# Antibody substitutions against an archaeal PC4 domain protein

The target is a transcriptional coactivator p15 (PC4) C-terminal domain-containing protein from the DPANN group.

Target sequence: MVIFVEKEVGRIPKNENTEIVVKVDDYGGTPGVTIREFVTSDRYTGFTKQGTRITKDQWDAFKKLIEEVKFD

Starting antibody Fv, numbered sequentially along each chain: VH: QVQLQQSGPRLVRPSQTLSLTCAISGDSITTENYSWNWIRQSPSRGLEWLGYTLGPDEENNDYAVSVKSRITVNPDTSRNQFTLQLNSVTPEDTALYYCARIKFEGPAEYWGQGTLVTVSS VL: QSALTQPASVSGSPGQSITISCTGTSSDDDDFILVSWYQQHPDKAPKVLLYYVSRRPSGVSSRFSGSKSGNTASLTISGLQAEDQADYHCSSADFNGTYVFGGGTKLTVL

Predicted complex (target, then binder):
Amino acid sequence: MVIFVEKEVGRIPKNENTEIVVKVDDYGGTPGVTIREFVTSDRYTGFTKQGTRITKDQWDAFKKLIEEVKFD
Amino acid sequence: QVQLQQSGPRLVRPSQTLSLTCAISGDSITTENYSWNWIRQSPSRGLEWLGYTLGPDEENNDYAVSVKSRITVNPDTSRNQFTLQLNSVTPEDTALYYCARIKFEGPAEYWGQGTLVTVSS
Amino acid sequence: QSALTQPASVSGSPGQSITISCTGTSSDDDDFILVSWYQQHPDKAPKVLLYYVSRRPSGVSSRFSGSKSGNTASLTISGLQAEDQADYHCSSADFNGTYVFGGGTKLTVL
Repeated sequence: MVIFVEKEVGRIPKNENTEIVVKVDDYGGTPGVTIREFVTSDRYTGFTKQGTRITKDQWDAFKKLIEEVKFD
Repeated sequence: QVQLQQSGPRLVRPSQTLSLTCAISGDSITTENYSWNWIRQSPSRGLEWLGYTLGPDEENNDYAVSVKSRITVNPDTSRNQFTLQLNSVTPEDTALYYCARIKFEGPAEYWGQGTLVTVSS
Repeated sequence: QSALTQPASVSGSPGQSITISCTGTSSDDDDFILVSWYQQHPDKAPKVLLYYVSRRPSGVSSRFSGSKSGNTASLTISGLQAEDQADYHCSSADFNGTYVFGGGTKLTVL
């Protein structure tokens, strides 16, 4: 796999100025999923430091943990 | 063309506050997906990232652990500039200070001209 | 003490290729993903040569190339020229926007 195109998977609203964005990207050969906040305001529009990255190698473990989440 | 112009005193006494300003031309401090950074360079430590501001929320600033207790980076949208304040300086803070625009998750594409700050009595 | 390890100096003759390495430490365990390289001539600010390991900004010569294997990134300069004599810095960023730099490598063109 030579080139992996950055692709936004989707967004979840957090509040009136902030969305949670899920995207897939490669960054020079390390494919993964980034889950990060995107803000739109008078002073800044763009991604923030609020987020994390799950690499392709970590993805199956991450999904397994998500499947175990229960809300009572 | 984006240009970053630095200003501020070049001599600061120990225990005082180092204050530098970075004025932005050819771009806006509110431009999407950029962070506004301070980086310093000394012979003993090389390049050292100090911190940034994003500006949408004061809590979205971030700082290097080595200076976190002493540093503040503030945007000023009305003047299209941002500032460094580094409190309680010692001679170890003597360095060439740069401001830089860094694309979030990307490289530092634009740098100021550098300001050599000496901390001594 | 730099978080990223680079050789202090390297040298080469005009026309040769040289490689500068940049190794993350185990304490940096972010997978060393957002890697950039900067060239710095005396009395000048650093200039980005490569980002995302191997991508060149517009205007940067194709003589500069980058690669990464595990926790080590490499900058390769082919067809070495006198003007390539400079300091070279690698950097790594986490995904929260914090940055670390290598200690720098002085390239001498003989």

All structures and binding outcomes here come from computational prediction, not from measurement.

## Light N96D

Is the light N96D variant predicted to bind worse than the reference, the best design so far and for now the starting antibody? No, they are comparable, and the substitution is not kept.

In CDR-L3, Asn96 and its replacement both rest against target Lys49. Heavy Asp62 gains a salt bridge to that lysine, while light Lys68 loses its hydrogen bond to target Thr30. An acid beside a lysine looks attractive, but Asp96 forms no salt bridge itself.

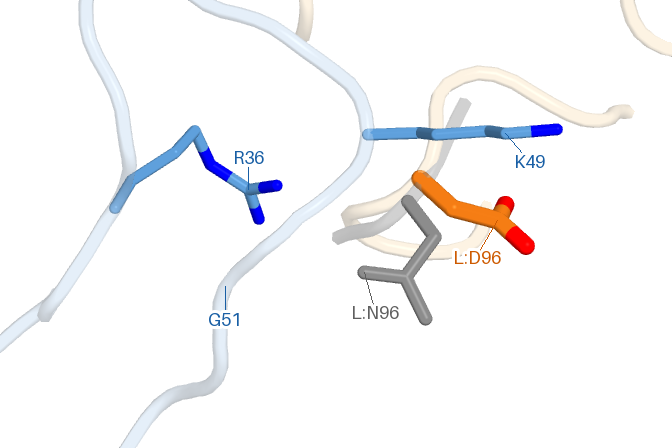
Light N96D, with the old side chain gray, the new one orange, and target Arg36, Lys49 and Gly51 blue. These views use one predicted model apiece and draw its polar contacts as dashes; only those that persist from model to model count as bonds in the text.

## Light Y52M

How does light Y52M affect recognition of the target? Predicted recognition looks essentially the same, so the reference stands.

Tyr52 in CDR-L2 lies against target Tyr27, whereas methionine only grazes target Gly28. Light Phe95 also leaves Tyr27, but among other shifts heavy Glu105 settles against that ring and light Arg55 gains a salt bridge to target Asp26. Gains and losses may cancel.

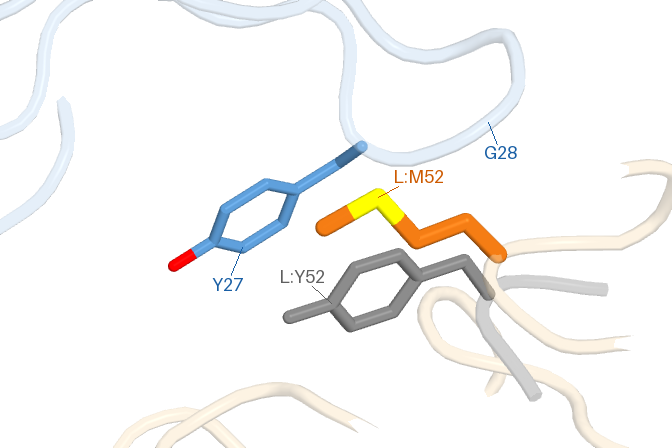
Light Y52M beside target Tyr27 and Gly28.

## Heavy E59D

Is the heavy E59D variant a stronger or weaker binder than the reference? Neither: it is predicted to be about on par, and is set aside.

Glu59 in CDR-H2 only just reaches target Lys49. The shorter aspartate keeps the charge but has no lasting target contact, which suggests that this marginal touch contributes little.

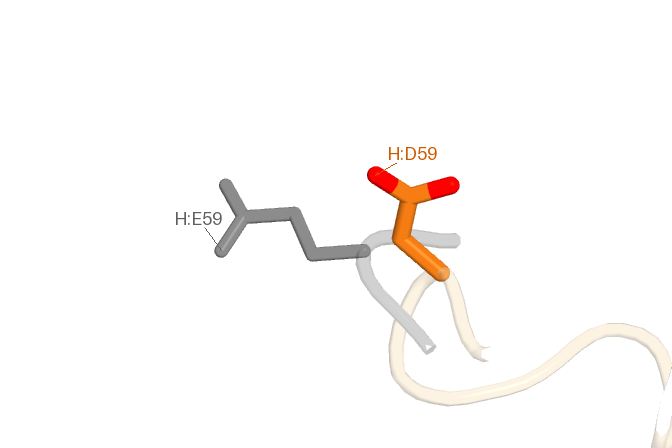
Heavy E59D, with no target residue near enough to draw.

## Light F95W and N96D

Does the variant with light F95W and N96D bind worse than the reference? No, the predictions are comparable, and neither substitution is kept.

Phe95 in CDR-L3 sits against target Tyr27 and Arg53, with a backbone hydrogen bond to target Arg36. Tryptophan preserves these and spreads onto target Thr34, Arg36 and Thr52. Light Asp96 now only brushes target Lys49, and light Lys68 loses its bond to target Thr30. There seems to be room for a larger ring, without a net benefit in this pairing.

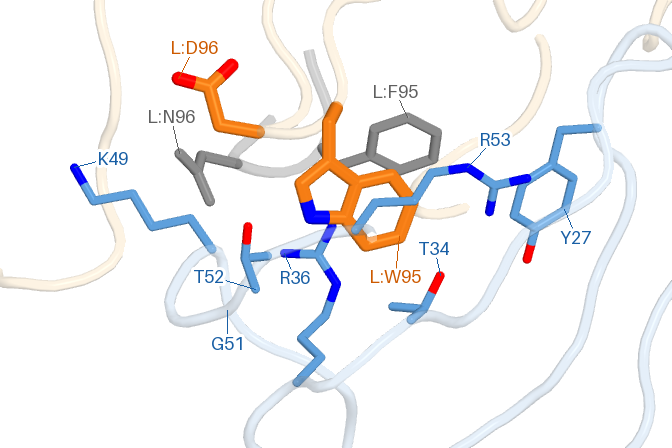
Light F95W and N96D among target Tyr27, Thr34, Arg36, Lys49, Thr52 and Arg53.

## Heavy N33I and G55N

What do heavy N33I and G55N do to recognition? It is essentially unchanged in the model, and the reference stays.

Asn33 in CDR-H1 makes a backbone-to-backbone hydrogen bond with target Thr45 and also bonds to the backbone of target Phe47. Isoleucine instead packs against target Tyr44, Gly46 and Phe47, and the antibody shifts position. Position 55 in CDR-H2 has no steady contact before or after. Nonpolar packing in the new pose may compensate for the lost bonds.

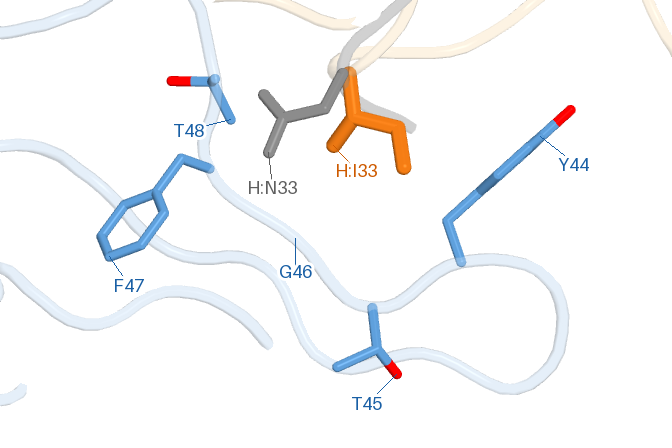
Heavy N33I near target Tyr44 through Thr48, with the old binder laid onto the new pose.

## Light D31N

Is the light D31N variant stronger or weaker than the reference? Neither, its computed binding is about level, and it is not carried forward.

This CDR-L1 position has no persistent target contact as either acid or amide, so its charge appears to matter little.

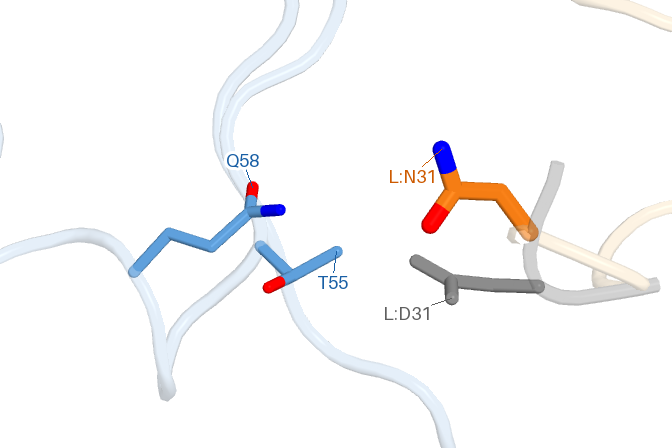
Light D31N with target Thr55 and Gln58.

## Heavy E32K and F104L

Is the variant with heavy E32K and F104L worse at binding than the reference? Yes, it is predicted to be far worse, and is dropped.

In the reference, Glu32 in CDR-H1 touches target Thr45, and Phe104 in CDR-H3 nestles against target Arg36, Phe47 and Thr48. The variant cannot be placed reliably on the target, so its contacts are unknown. The charge reversal, the loss of the aromatic ring, or both could be responsible.

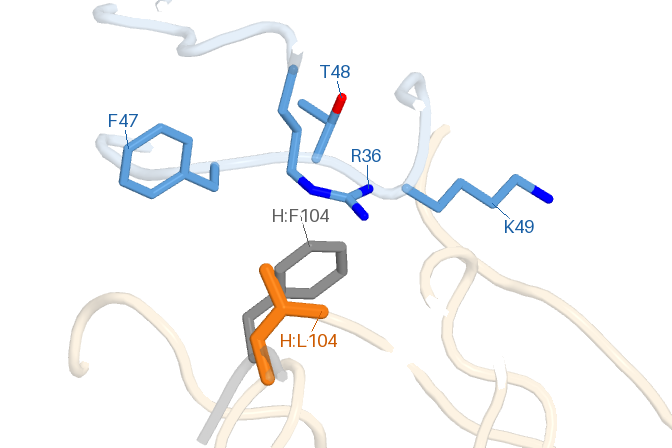
Heavy F104L with target Arg36, Phe47, Thr48 and Lys49.

## Heavy W36R and E105M

How does recognition respond to heavy W36R and E105M? Predicted recognition improves greatly, and this variant becomes the reference.

Glu105 in CDR-H3 forms salt bridges with target Lys23 and Arg36 and a hydrogen bond to target Tyr27. Methionine trades these for packing against target Arg36. Heavy position 36, in CDR-H1, has no steady target contact as tryptophan or arginine. Elsewhere, heavy Asp62 gains a salt bridge to target Lys49.

Salt bridges do not always repay the cost of stripping water from a charge, which might favor methionine. The new arginine could also act indirectly by altering how the loops sit. Since the substitutions arrive together, neither can take the credit alone.

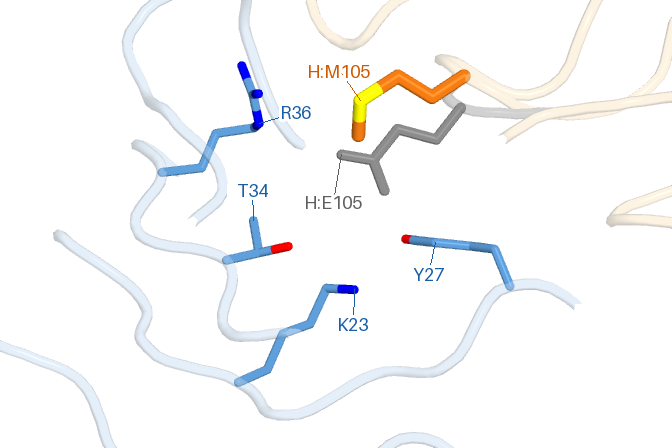
Heavy E105M with target Lys23, Tyr27, Thr34 and Arg36.

## Heavy R36W and light F32D

Do heavy R36W and light F32D make a stronger or weaker binder than the reference? A far weaker one by prediction, so neither is kept.

Neither heavy Arg36 nor light Phe32, in CDR-L1, steadily touches the target in the reference, and the variant has no dependable pose. Contacts therefore do not explain the loss. Restoring tryptophan may hurt, or replacing an aromatic ring with a charge may unsettle the light-chain loop.

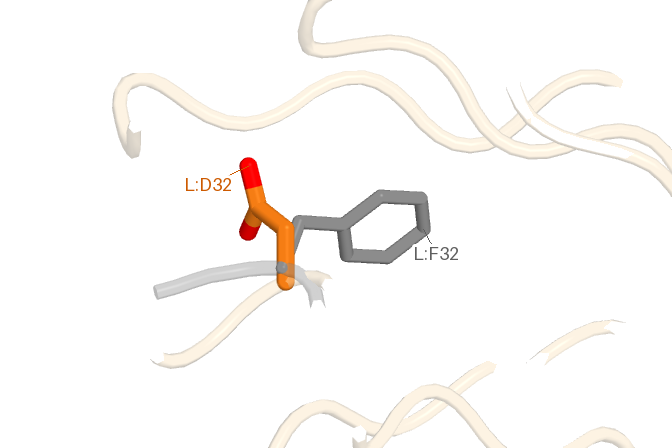
Light F32D, with no target residue close enough to show.

## Heavy N33Y

Is the heavy N33Y variant worse at binding than the reference? Yes, it is predicted to be worse, and Asn33 stays.

Tyrosine keeps asparagine's contact with target Gly46 but loses the hydrogen bonds to the backbone of target Thr45 and Phe47. The earlier isoleucine variant also loses those bonds, yet finds new packing in a shifted pose. Tyrosine may fare worse because its bulky ring finds no such compensation.

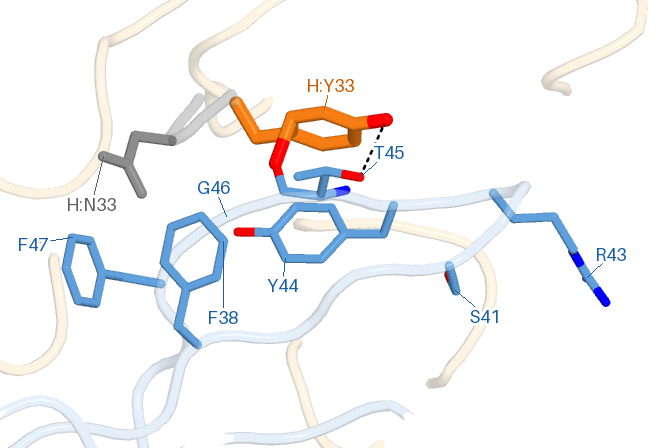
Heavy N33Y with target Phe38, Tyr44, Thr45, Gly46 and Phe47.

## Heavy Y52N

What effect does heavy Y52N have on recognition? Modelled recognition is much the same, and the reference is unchanged.

Both side chains merely skim target Lys49. Among the changes elsewhere, heavy Leu54 gains contact with that lysine, and heavy Phe104 replaces heavy Met105 against target Arg36. The ring at heavy position 52 seems dispensable.

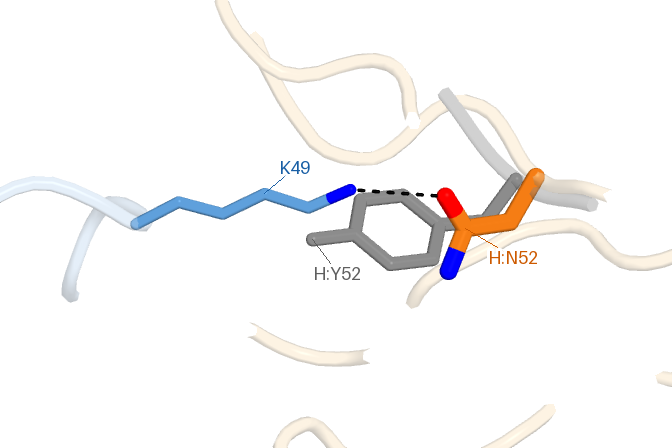
Heavy Y52N beside target Lys49.

## Heavy P56E

Is the heavy P56E variant a stronger or weaker binder than the reference? Stronger, according to the prediction, and it becomes the new reference.

Pro56 in CDR-H2 simply leans on target Arg43. Glutamate forms a salt bridge and a backbone hydrogen bond with that arginine, hydrogen-bonds to target Ser41, and packs against target Val39 and Tyr44. Heavy Asn60 also gains a hydrogen bond to target Gln50.

This substitution is tested alone, so the gain belongs to it. Its carboxylate probably suits the neighboring positive charge and hydroxyl, while removing proline frees the backbone and restores an amide hydrogen.

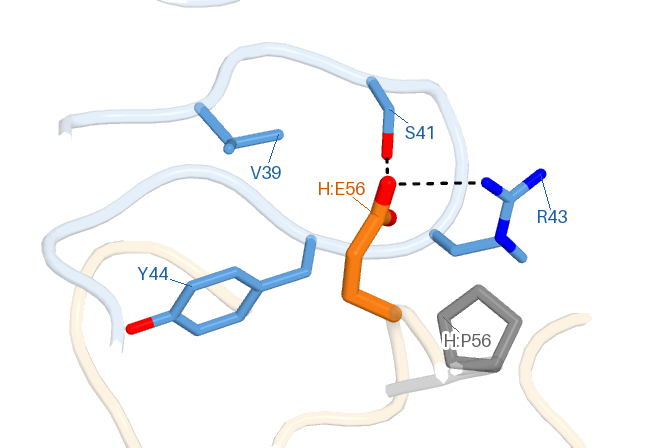
Heavy P56E with target Val39, Ser41, Arg43 and Tyr44.

## Heavy E58D and light S54N

Does the variant with heavy E58D and light S54N bind worse than the reference? No, expected binding is comparable, and both are set aside.

Heavy position 58 in CDR-H2 makes no stable contact with either acid. Light position 54 in CDR-L2 grazes target Gly28 before and after. These conservative changes at the rim seem to give the target nothing new.

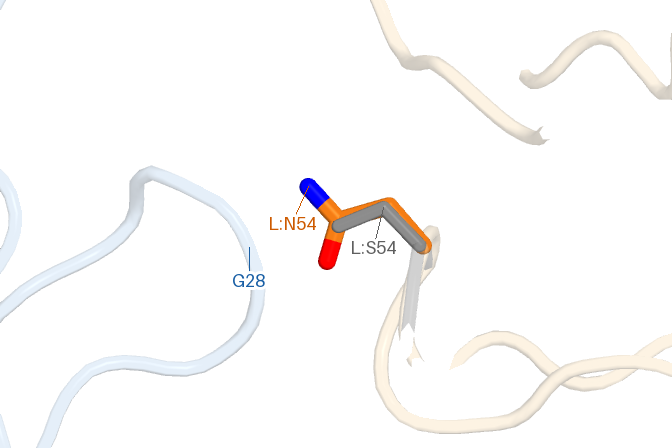
Light S54N beside target Gly28.

## Heavy T31K and G55R

How do heavy T31K and G55R affect recognition? Predicted recognition suffers, so the reference stands.

Position 31 in CDR-H1 hardly meets target Thr45 as either threonine or lysine. Where heavy Gly55 only brushes target Arg43, arginine presses against target Val39 and Tyr44, the patch heavy Glu56 uses. Glu56 loses its hydrogen bond to target Ser41 and its backbone bond to Arg43. Crowding of the glutamate is a plausible cause, although a contribution from Lys31 cannot be excluded.

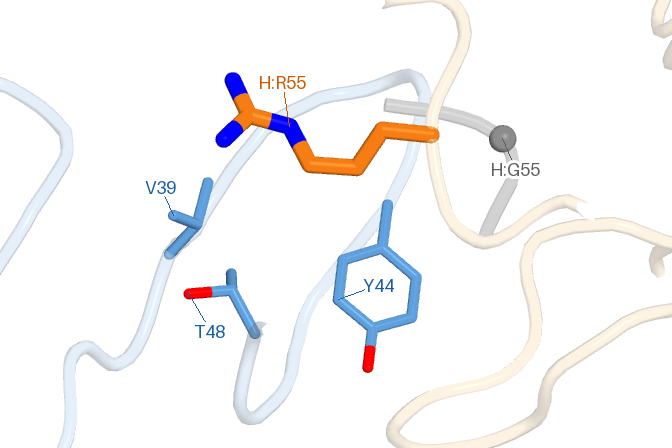
Heavy G55R with target Val39, Tyr44 and Thr48.

## Heavy R36L

Is the heavy R36L variant stronger or weaker than the reference? Neither: predicted binding is about on par, and arginine stays.

In the current reference, heavy Arg36 hydrogen-bonds to the backbone of target Arg43, while leucine has no steady target contact. Neither that bond nor the positive charge appears essential. If W36R helps, the benefit may come from removing the bulky tryptophan.

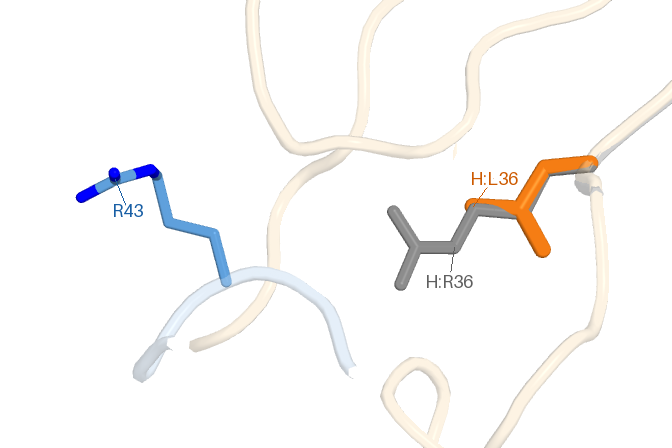
Heavy R36L near target Arg43.

## Light L34N

Is the light L34N variant worse at binding than the reference? No, they are computed to be comparable, and leucine is retained.

Leu34 in CDR-L1 rests against target Tyr27. Asparagine keeps that contact and adds a backbone-to-backbone hydrogen bond. Among other rearrangements, light Ile33 leaves target Thr30 and light Arg55 loses its bond to the backbone of target Asp26, which may offset the gain.

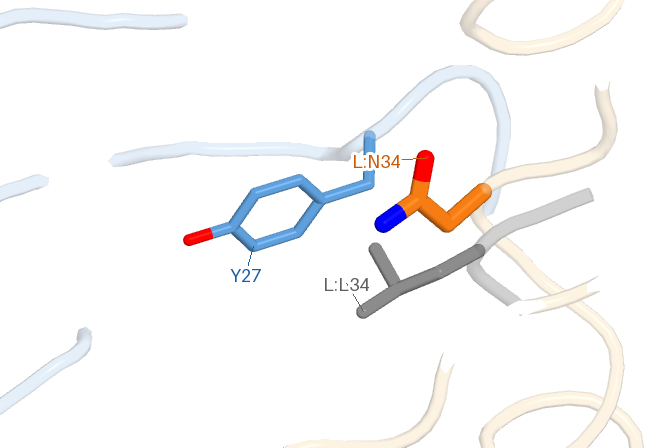
Light L34N beside target Tyr27.

## Heavy W36R, P56E and E105M together

The best design overall carries these three substitutions. It is predicted to bind far better than the starting antibody, with a confidently modelled interface.

Final sequence: VH: QVQLQQSGPRLVRPSQTLSLTCAISGDSITTENYSRNWIRQSPSRGLEWLGYTLGEDEENNDYAVSVKSRITVNPDTSRNQFTLQLNSVTPEDTALYYCARIKFMGPAEYWGQGTLVTVSS VL: QSALTQPASVSGSPGQSITISCTGTSSDDDDFILVSWYQQHPDKAPKVLLYYVSRRPSGVSSRFSGSKSGNTASLTISGLQAEDQADYHCSSADFNGTYVFGGGTKLTVL

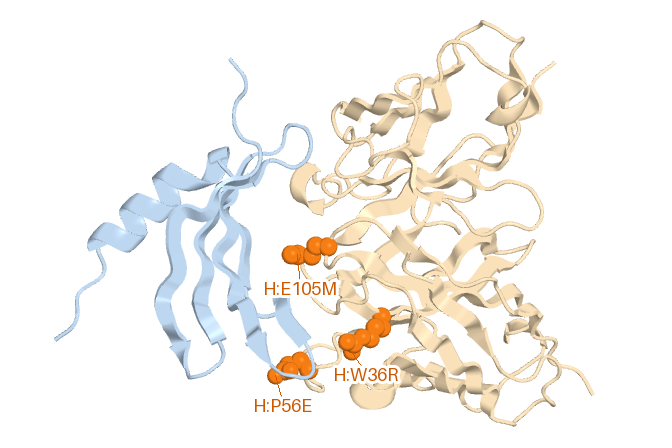
The whole final complex, with the target pale blue, the binder pale orange, and side chains that differ from the start as orange spheres.

## What this target wants from a binder

The predictions favor acidic residues placed to reach target Arg43 and Lys49. Glutamate at heavy 56 is the clearest case, engaging Arg43 and Ser41, while heavy Asp62 pairs with Lys49. Charge matching is no universal rule, however: methionine at heavy 105, together with arginine at heavy 36, is favored over the original salt-bridging glutamate and tryptophan. Leucine serves about as well at heavy 36.

Along target Tyr44 to Gln50, the favored design uses heavy Asn33 and Asn60 for hydrogen bonds and heavy Leu54 and Phe104 for nonpolar packing. The light chain surrounds target Tyr27 with Ile33, Leu34, Tyr52 and Phe95. The last three tolerate the replacements tried, without a predicted gain.

The predictions argue against tyrosine at heavy 33 and against three pairs whose members remain unseparated: heavy E32K with F104L, heavy T31K with G55R, and heavy R36W with light F32D. Extra contacts alone do not ensure better predicted binding, so each should be weighed against what neighboring residues lose.